Biochemist: A leucine sits in a loop of our target, between a lysine and an arginine on neighbouring strands. The protein is the putative Se/S carrier protein-like domain-containing protein of Ligilactobacillus salivarius, and the binder is a nanobody, numbered sequentially.

Target: MKKQPFTMIVFNSTHAAIEASEILKNNKQVNRIVNTPGKIENGCGLSIYVNDTNIDKITEPIQSFFDDKKVKAIYSGEKEGLSRSYTLVKEI

Starting nanobody: QVQLQESGGGLVQAGGSLRLSCAASGTKLGFDSVGWYRQAPGKQREWVAGIDTEGDTYYADFVKGRFTISRDNAKNTVFLQMNSLKPEDTAVYYCNRVDNDDLSPGGPWGKGTQVTVSS

Co-folded model of the target and the binder:
Amino acid sequence: MKKQPFTMIVFNSTHAAIEASEILKNNKQVNRIVNTPGKIENGCGLSIYVNDTNIDKITEPIQSFFDDKKVKAIYSGEKEGLSRSYTLVKEI
Amino acid sequence: QVQLQESGGGLVQAGGSLRLSCAASGTKLGFDSVGWYRQAPGKQREWVAGIDTEGDTYYADFVKGRFTISRDNAKNTVFLQMNSLKPEDTAVYYCNRVDNDDLSPGGPWGKGTQVTVSS
């Protein structure tokens, strides 16, 4: 199976993830909301999954979410089939 | 809070078809990878098929092109279309979220839906 890189943005609340997803969509950034994987987060939560590795470009429209501490972390990752691996890039 | 309900099982003759449904409440099924599993009497539960959050699909080798997994996000439902059914497909079928690299279930099992294939 092909390995495909992605970016994941972990949020502190469901409302923040939903709002950020809409902002990114309005800025033409294809993204999807996913449940935060149990192996990177202990509680229930939402994250944004993006098939792009340009983190600065992805996060620029939602920079206020970082300033307001609505983002918890950014991971880079690789997809292979149903498997995902995650590497912490930044903790907020 | 998160509840998955399986339906669509039944009794069918070999060579027949069934369409199973996995309906969710308390979550959006598009937020997780979702898998179908099955358990025949006296056997361990085994993974059958999966669909990830991007919509890519994956199948166990024994499926051999006979089953198709799909998702309808508007209905918050995942389906398993089962064609060319064989008596060895007889089992209780379950859906669950898929977690981690080992295809382990991401949540508690539901009651499942019985599929019985007569020869």

Structural biologist: That is Leu82, flanked by Lys79 and Arg84. The nanobody also meets the target strand from Arg32 to Asn35. Every structure and outcome here is computed, with predicted complexes judged at their interface, and nothing is measured.

Biochemist: The first trial changes the nanobody's Phe31 to Tyr and Ser33 to Asp, in CDR1.

Structural biologist: It ranks better and becomes the running best. Tyr31 keeps phenylalanine's contacts with target Ile33, Val34, Asn35 and Leu46, including a backbone hydrogen bond to Asn35. Where serine only grazed the target, Asp33 rests against Leu82 and forms a salt bridge with Arg84, which binder Asp52 gives up. That pairing may help, but neither substitution is isolated.

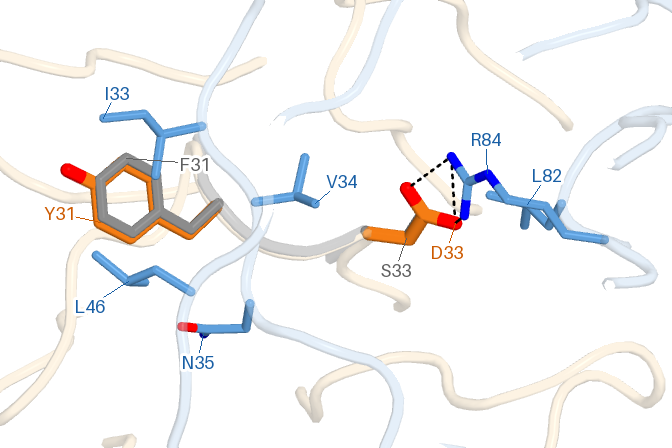
Phe31 to Tyr and Ser33 to Asp near target Ile33, Asn35, Leu82 and Arg84, with old side chains gray, new ones orange and target residues blue. These views use one predicted model apiece and draw its polar contacts as dashes; the text goes by what most predictions agree on, which may be fewer bonds.

Biochemist: What about Asn100 to Asp and Pro105 to Gly, in CDR3?

Structural biologist: The modelled interaction gets stronger, and both carry forward. Asn100 hardly reached the target, whereas Asp100 contacts Lys39, bridges to Arg84 and hydrogen-bonds to Tyr86. An acid plausibly suits this basic patch. Position 105 makes no lasting contact either way, though it could affect loop shape.

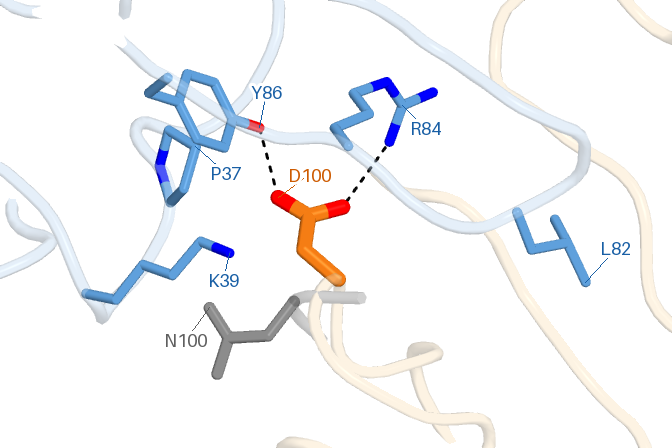
Asn100 to Asp among target Lys39, Arg84 and Tyr86.

Biochemist: Tyr31 to His with Asp32 to Lys?

Structural biologist: That ranks far worse than the running best. The smaller His31 keeps the backbone bond but loses side contact with target Asn35 and Leu46. Lys32 still hydrogen-bonds to Asn35, without lying against it. A looser fit may be responsible.

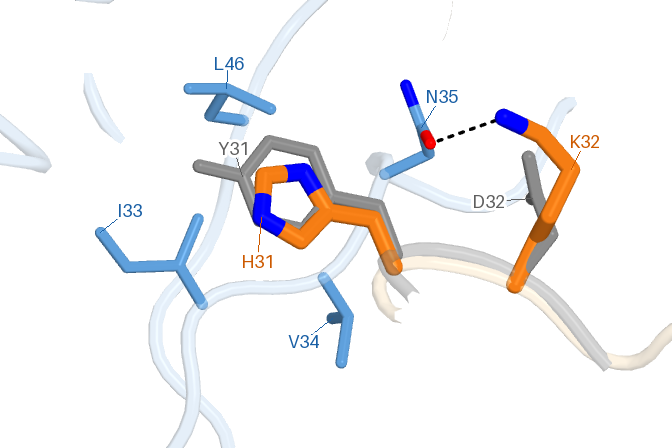
Tyr31 to His and Asp32 to Lys beside target Ile33, Val34, Asn35 and Leu46.

Biochemist: And Ile51 to Leu in CDR2, with Asp100 to Tyr?

Structural biologist: The modelled interaction gets much weaker. Tyr100 touches target Arg84 and Tyr86 and bonds through its backbone to Ser83, but aspartate's salt bridge and Tyr86 hydrogen bond disappear. Position 51 stays off the target, though it may support CDR2, so either substitution could be costly.

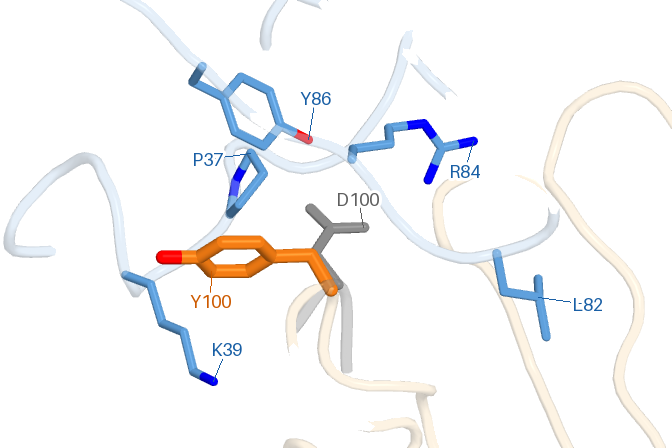
Asp100 to Tyr near target Lys39, Arg84 and Tyr86.

Biochemist: How does Ile51 to Tyr fare with Leu103 to Phe?

Structural biologist: It ranks worse. Phe103 meets target Leu82 as leucine did, and position 51 still makes no steady contact. The contacts leave this drop unexplained.

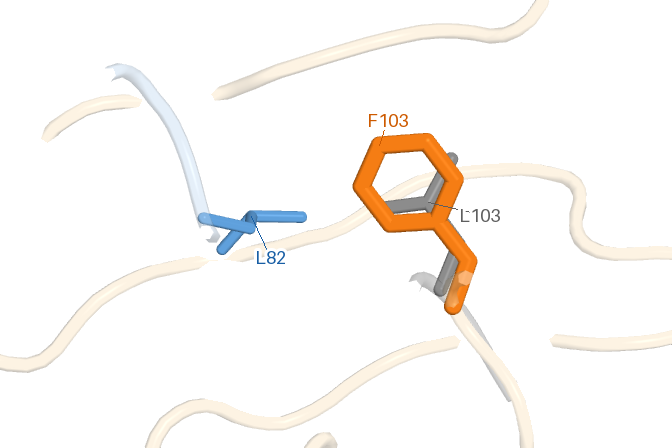
Leu103 to Phe beside target Leu82.

Biochemist: Asp52 to Glu and Tyr58 to Glu, both in CDR2?

Structural biologist: The pair ranks far worse. Glu52 retains the salt bridge to target Lys79, and both glutamates bond to Leu82's backbone. However, Tyr58's hydrogen bond to Lys79 goes, as does binder Glu54's to target Asn51. A carboxylate may also cover Gly81 and Leu82 less well than a ring.

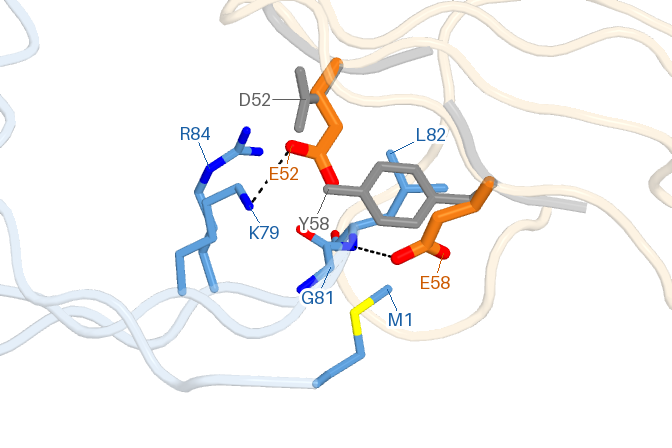
Asp52 to Glu and Tyr58 to Glu around target Lys79, Gly81 and Leu82.

Biochemist: What does Asp102 to Gly do alone?

Structural biologist: It ranks better, giving a new running best. Asp102 had no steady contact, and glycine only brushes target Leu82 and Ser83. Binder Asp101 gains a backbone hydrogen bond to Ser83, while its salt bridge to Lys39 and Asp100's to Arg84 are lost. Glycine's flexibility probably lets CDR3 settle against the target backbone, where Asp100 now bonds to Arg84.

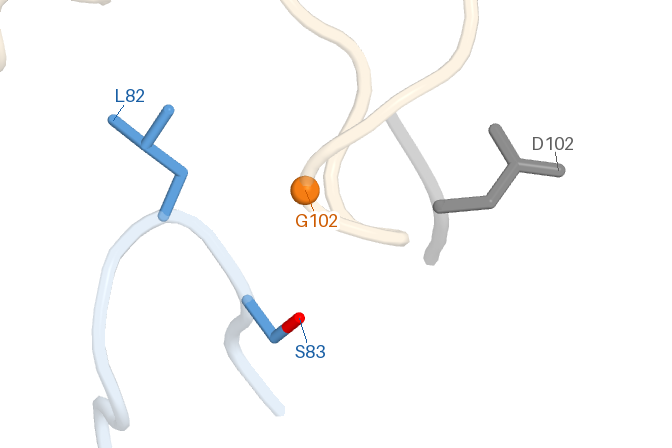
Asp102 to Gly near target Leu82 and Ser83, with the old binder laid onto the new pose.

Biochemist: On that background, what about Asp100 to Tyr by itself?

Structural biologist: The ranking is about level, so aspartate stays. Tyr100 keeps the backbone bond to target Arg84 and adds contact with Pro37 and Ile40, perhaps offsetting lost hydrogen bonds to Tyr86 and, from binder Asp101, to Ser83. This casts suspicion on Leu51 in the earlier pairing, although the loop has since changed.

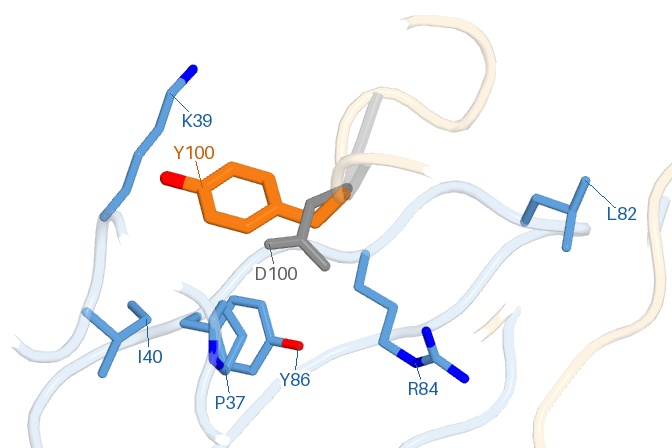
Asp100 to Tyr among target Pro37, Lys39, Ile40, Arg84 and Tyr86.

Biochemist: And Asp52 to Gln?

Structural biologist: A much weaker modelled interaction results. Glutamine trades the salt bridge with target Lys79 for a hydrogen bond to Gly81's backbone. Binder Glu54 takes over Lys79 but releases target Asn51, and CDR3 loses contacts too. Both charge and length may matter here.

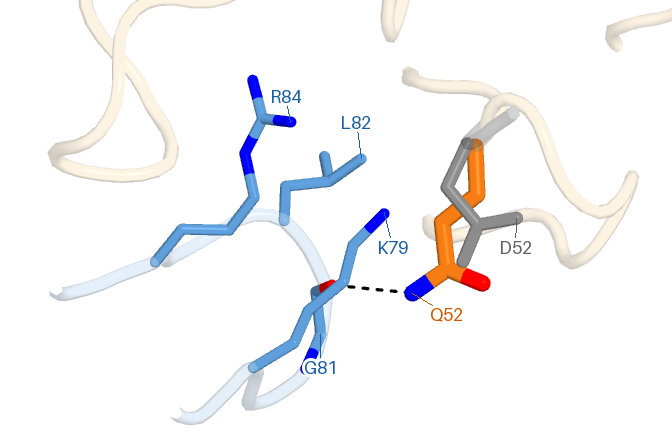
Asp52 to Gln near target Lys79 and Gly81.

Biochemist: Gly30 to Phe in CDR1, together with Gly102 to Glu?

Structural biologist: This ranks worse. Phe30, like glycine, only skims target Ile33, and Glu102 makes no lasting contact. CDR3 regains its salt bridges to target Lys39 and Arg84 but loses its backbone bonds to Ser83 and Arg84. That suggests the backbone bonds are worth more, though Phe30 may contribute.

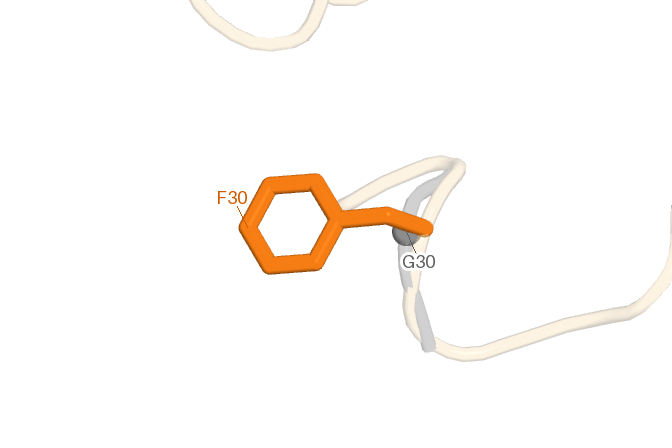
Gly30 to Phe, with no target residue close enough to be drawn.

Biochemist: What happens with Val98 to Tyr and Asp100 to Trp?

Structural biologist: The design ranks far worse. Tyr98 touches target Leu82 as valine did. Trp100 lies against Lys39 and Tyr86 but lacks aspartate's hydrogen bonds to Tyr86 and Arg84's backbone. Since tyrosine alone is tolerated at 100, the larger ring or the combined bulk may displace the loop.

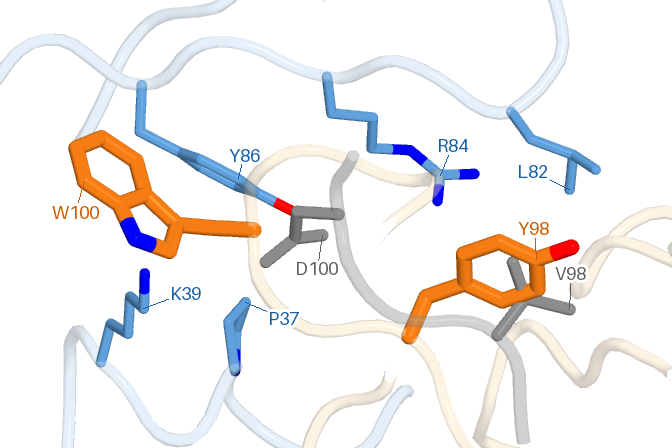
Val98 to Tyr and Asp100 to Trp near target Lys39, Leu82, Arg84 and Tyr86.

Biochemist: Asp52 to Asn?

Structural biologist: The modelled interaction gets weaker. Asparagine is about the same size but neutral, and it scarcely reaches target Lys79. Binder Glu54 picks up the salt bridge, while Tyr58 loses its bond to Lys79 and Thr53 its bond to target Arg32. This points to the charge itself mattering.

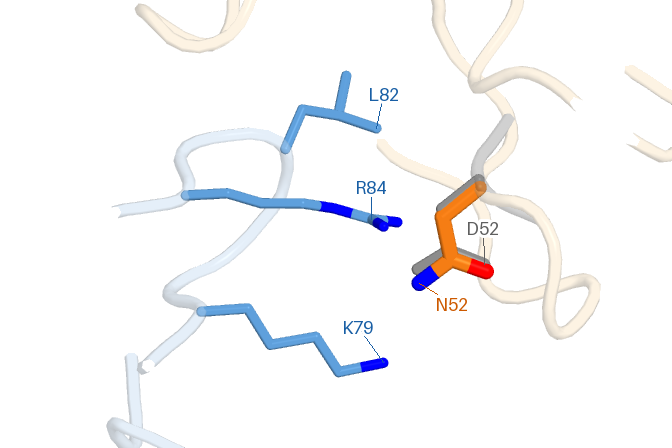
Asp52 to Asn near target Lys79, Leu82 and Arg84.

Biochemist: And the same swap in CDR1, Asp33 to Asn?

Structural biologist: It ranks about the same and is not kept. Asn33 loses the salt bridge to target Arg84, but stays against Leu82 and hydrogen-bonds to its backbone. Charge seems dispensable here when another polar contact replaces it.

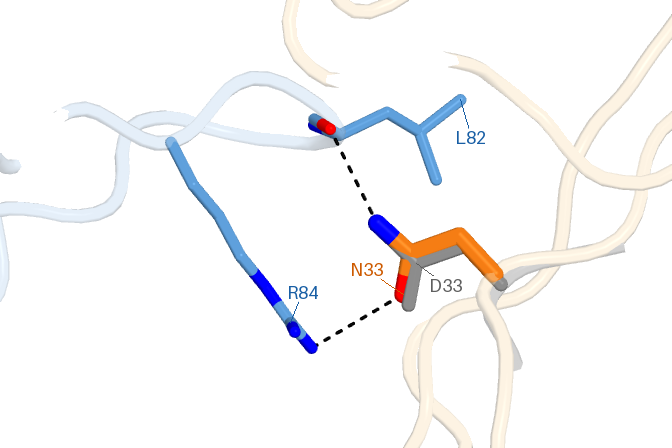
Asp33 to Asn beside target Leu82 and Arg84.

Biochemist: How about Tyr31 to Phe with Asp32 to Tyr?

Structural biologist: Together they rank worse. Phe31 keeps the backbone bond to target Asn35 with less side contact, and Tyr32 touches and bonds to Asn35 as aspartate did. Farther away, binder Asp100 loses its bonds to target Arg84 and Tyr86, so the cost may be indirect.

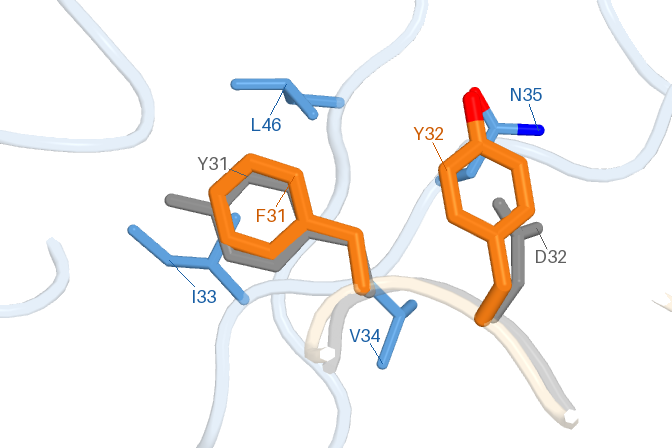
Tyr31 to Phe and Asp32 to Tyr beside target Ile33, Val34, Asn35 and Leu46.

Biochemist: Thr53 to Met and Glu54 to Tyr, in CDR2?

Structural biologist: The modelled interaction is far weaker. Both larger side chains lie against target Arg32 and Tyr49, but Thr53's hydrogen bond to Arg32 vanishes, along with Glu54's salt bridge to it and bond to Asn51. Bulk appears a poor replacement for these polar links.

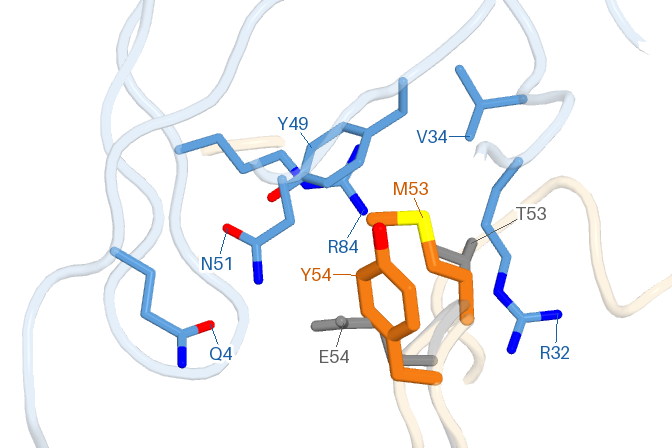
Thr53 to Met and Glu54 to Tyr near target Arg32, Val34, Tyr49 and Asn51.

Biochemist: And the nanobody's Val34 to Ile with Thr53 to Val?

Structural biologist: The ranking hardly moves, and the running best stands. Binder position 34 stays off the interface. Val53 keeps threonine's contact with target Val34, although Arg32 loses its links to binder positions 53 and 54. Those links therefore seem expendable, hinting that bulk or the lost Asn51 bond mattered more in the previous trial.

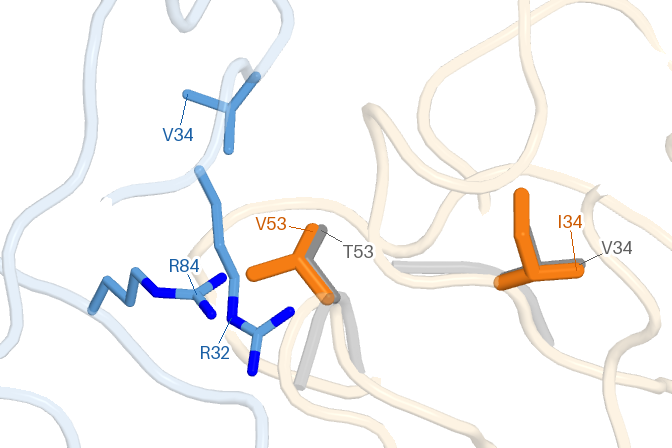
Val34 to Ile and Thr53 to Val near target Arg32 and Val34.

Biochemist: Which design is best overall?

Structural biologist: The one carrying Tyr31, Asp33, Asp100, Gly102 and Gly105. It ranks far better than the start, and its interface is confidently predicted.

Final nanobody: QVQLQESGGGLVQAGGSLRLSCAASGTKLGYDDVGWYRQAPGKQREWVAGIDTEGDTYYADFVKGRFTISRDNAKNTVFLQMNSLKPEDTAVYYCNRVDDDGLSGGGPWGKGTQVTVSS

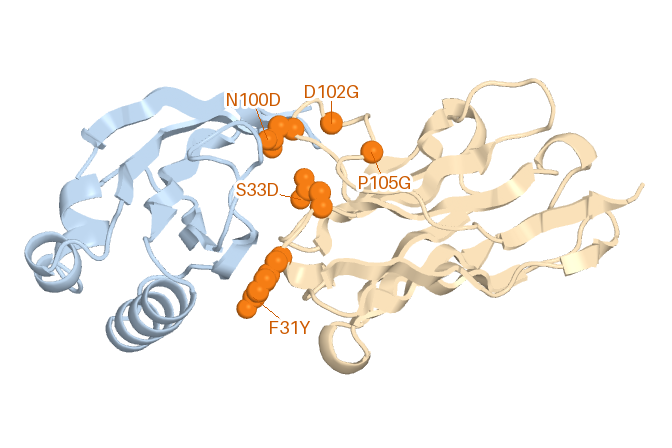
The whole final complex, with the target pale blue, the binder pale orange and side chains that differ from the start as orange spheres.

Biochemist: So what does this target want from a binder?

Structural biologist: The predictions favor a large aromatic at binder position 31, covering target Ile33 to Asn35 and Leu46, with Asp32 alongside. Target Leu82 is surrounded by binder Trp47, Tyr58, Val98 and a small polar residue at 33, either Asp or Asn. Target Lys79 prefers aspartate at 52, supported by Tyr58, while a small residue at 53 and Glu54 suit target Val34, Arg32 and Asn51. In CDR3, they favor Gly102 and backbone bonds to target Ser83 and Arg84, with Asp or Tyr at 100. Avoid neutral amides at 52 and, on evidence from paired substitutions only, replacing Ile51 or Tyr58, combining His31 with Lys32, or adding bulk at 53 and 54 or at 98 and 100 together.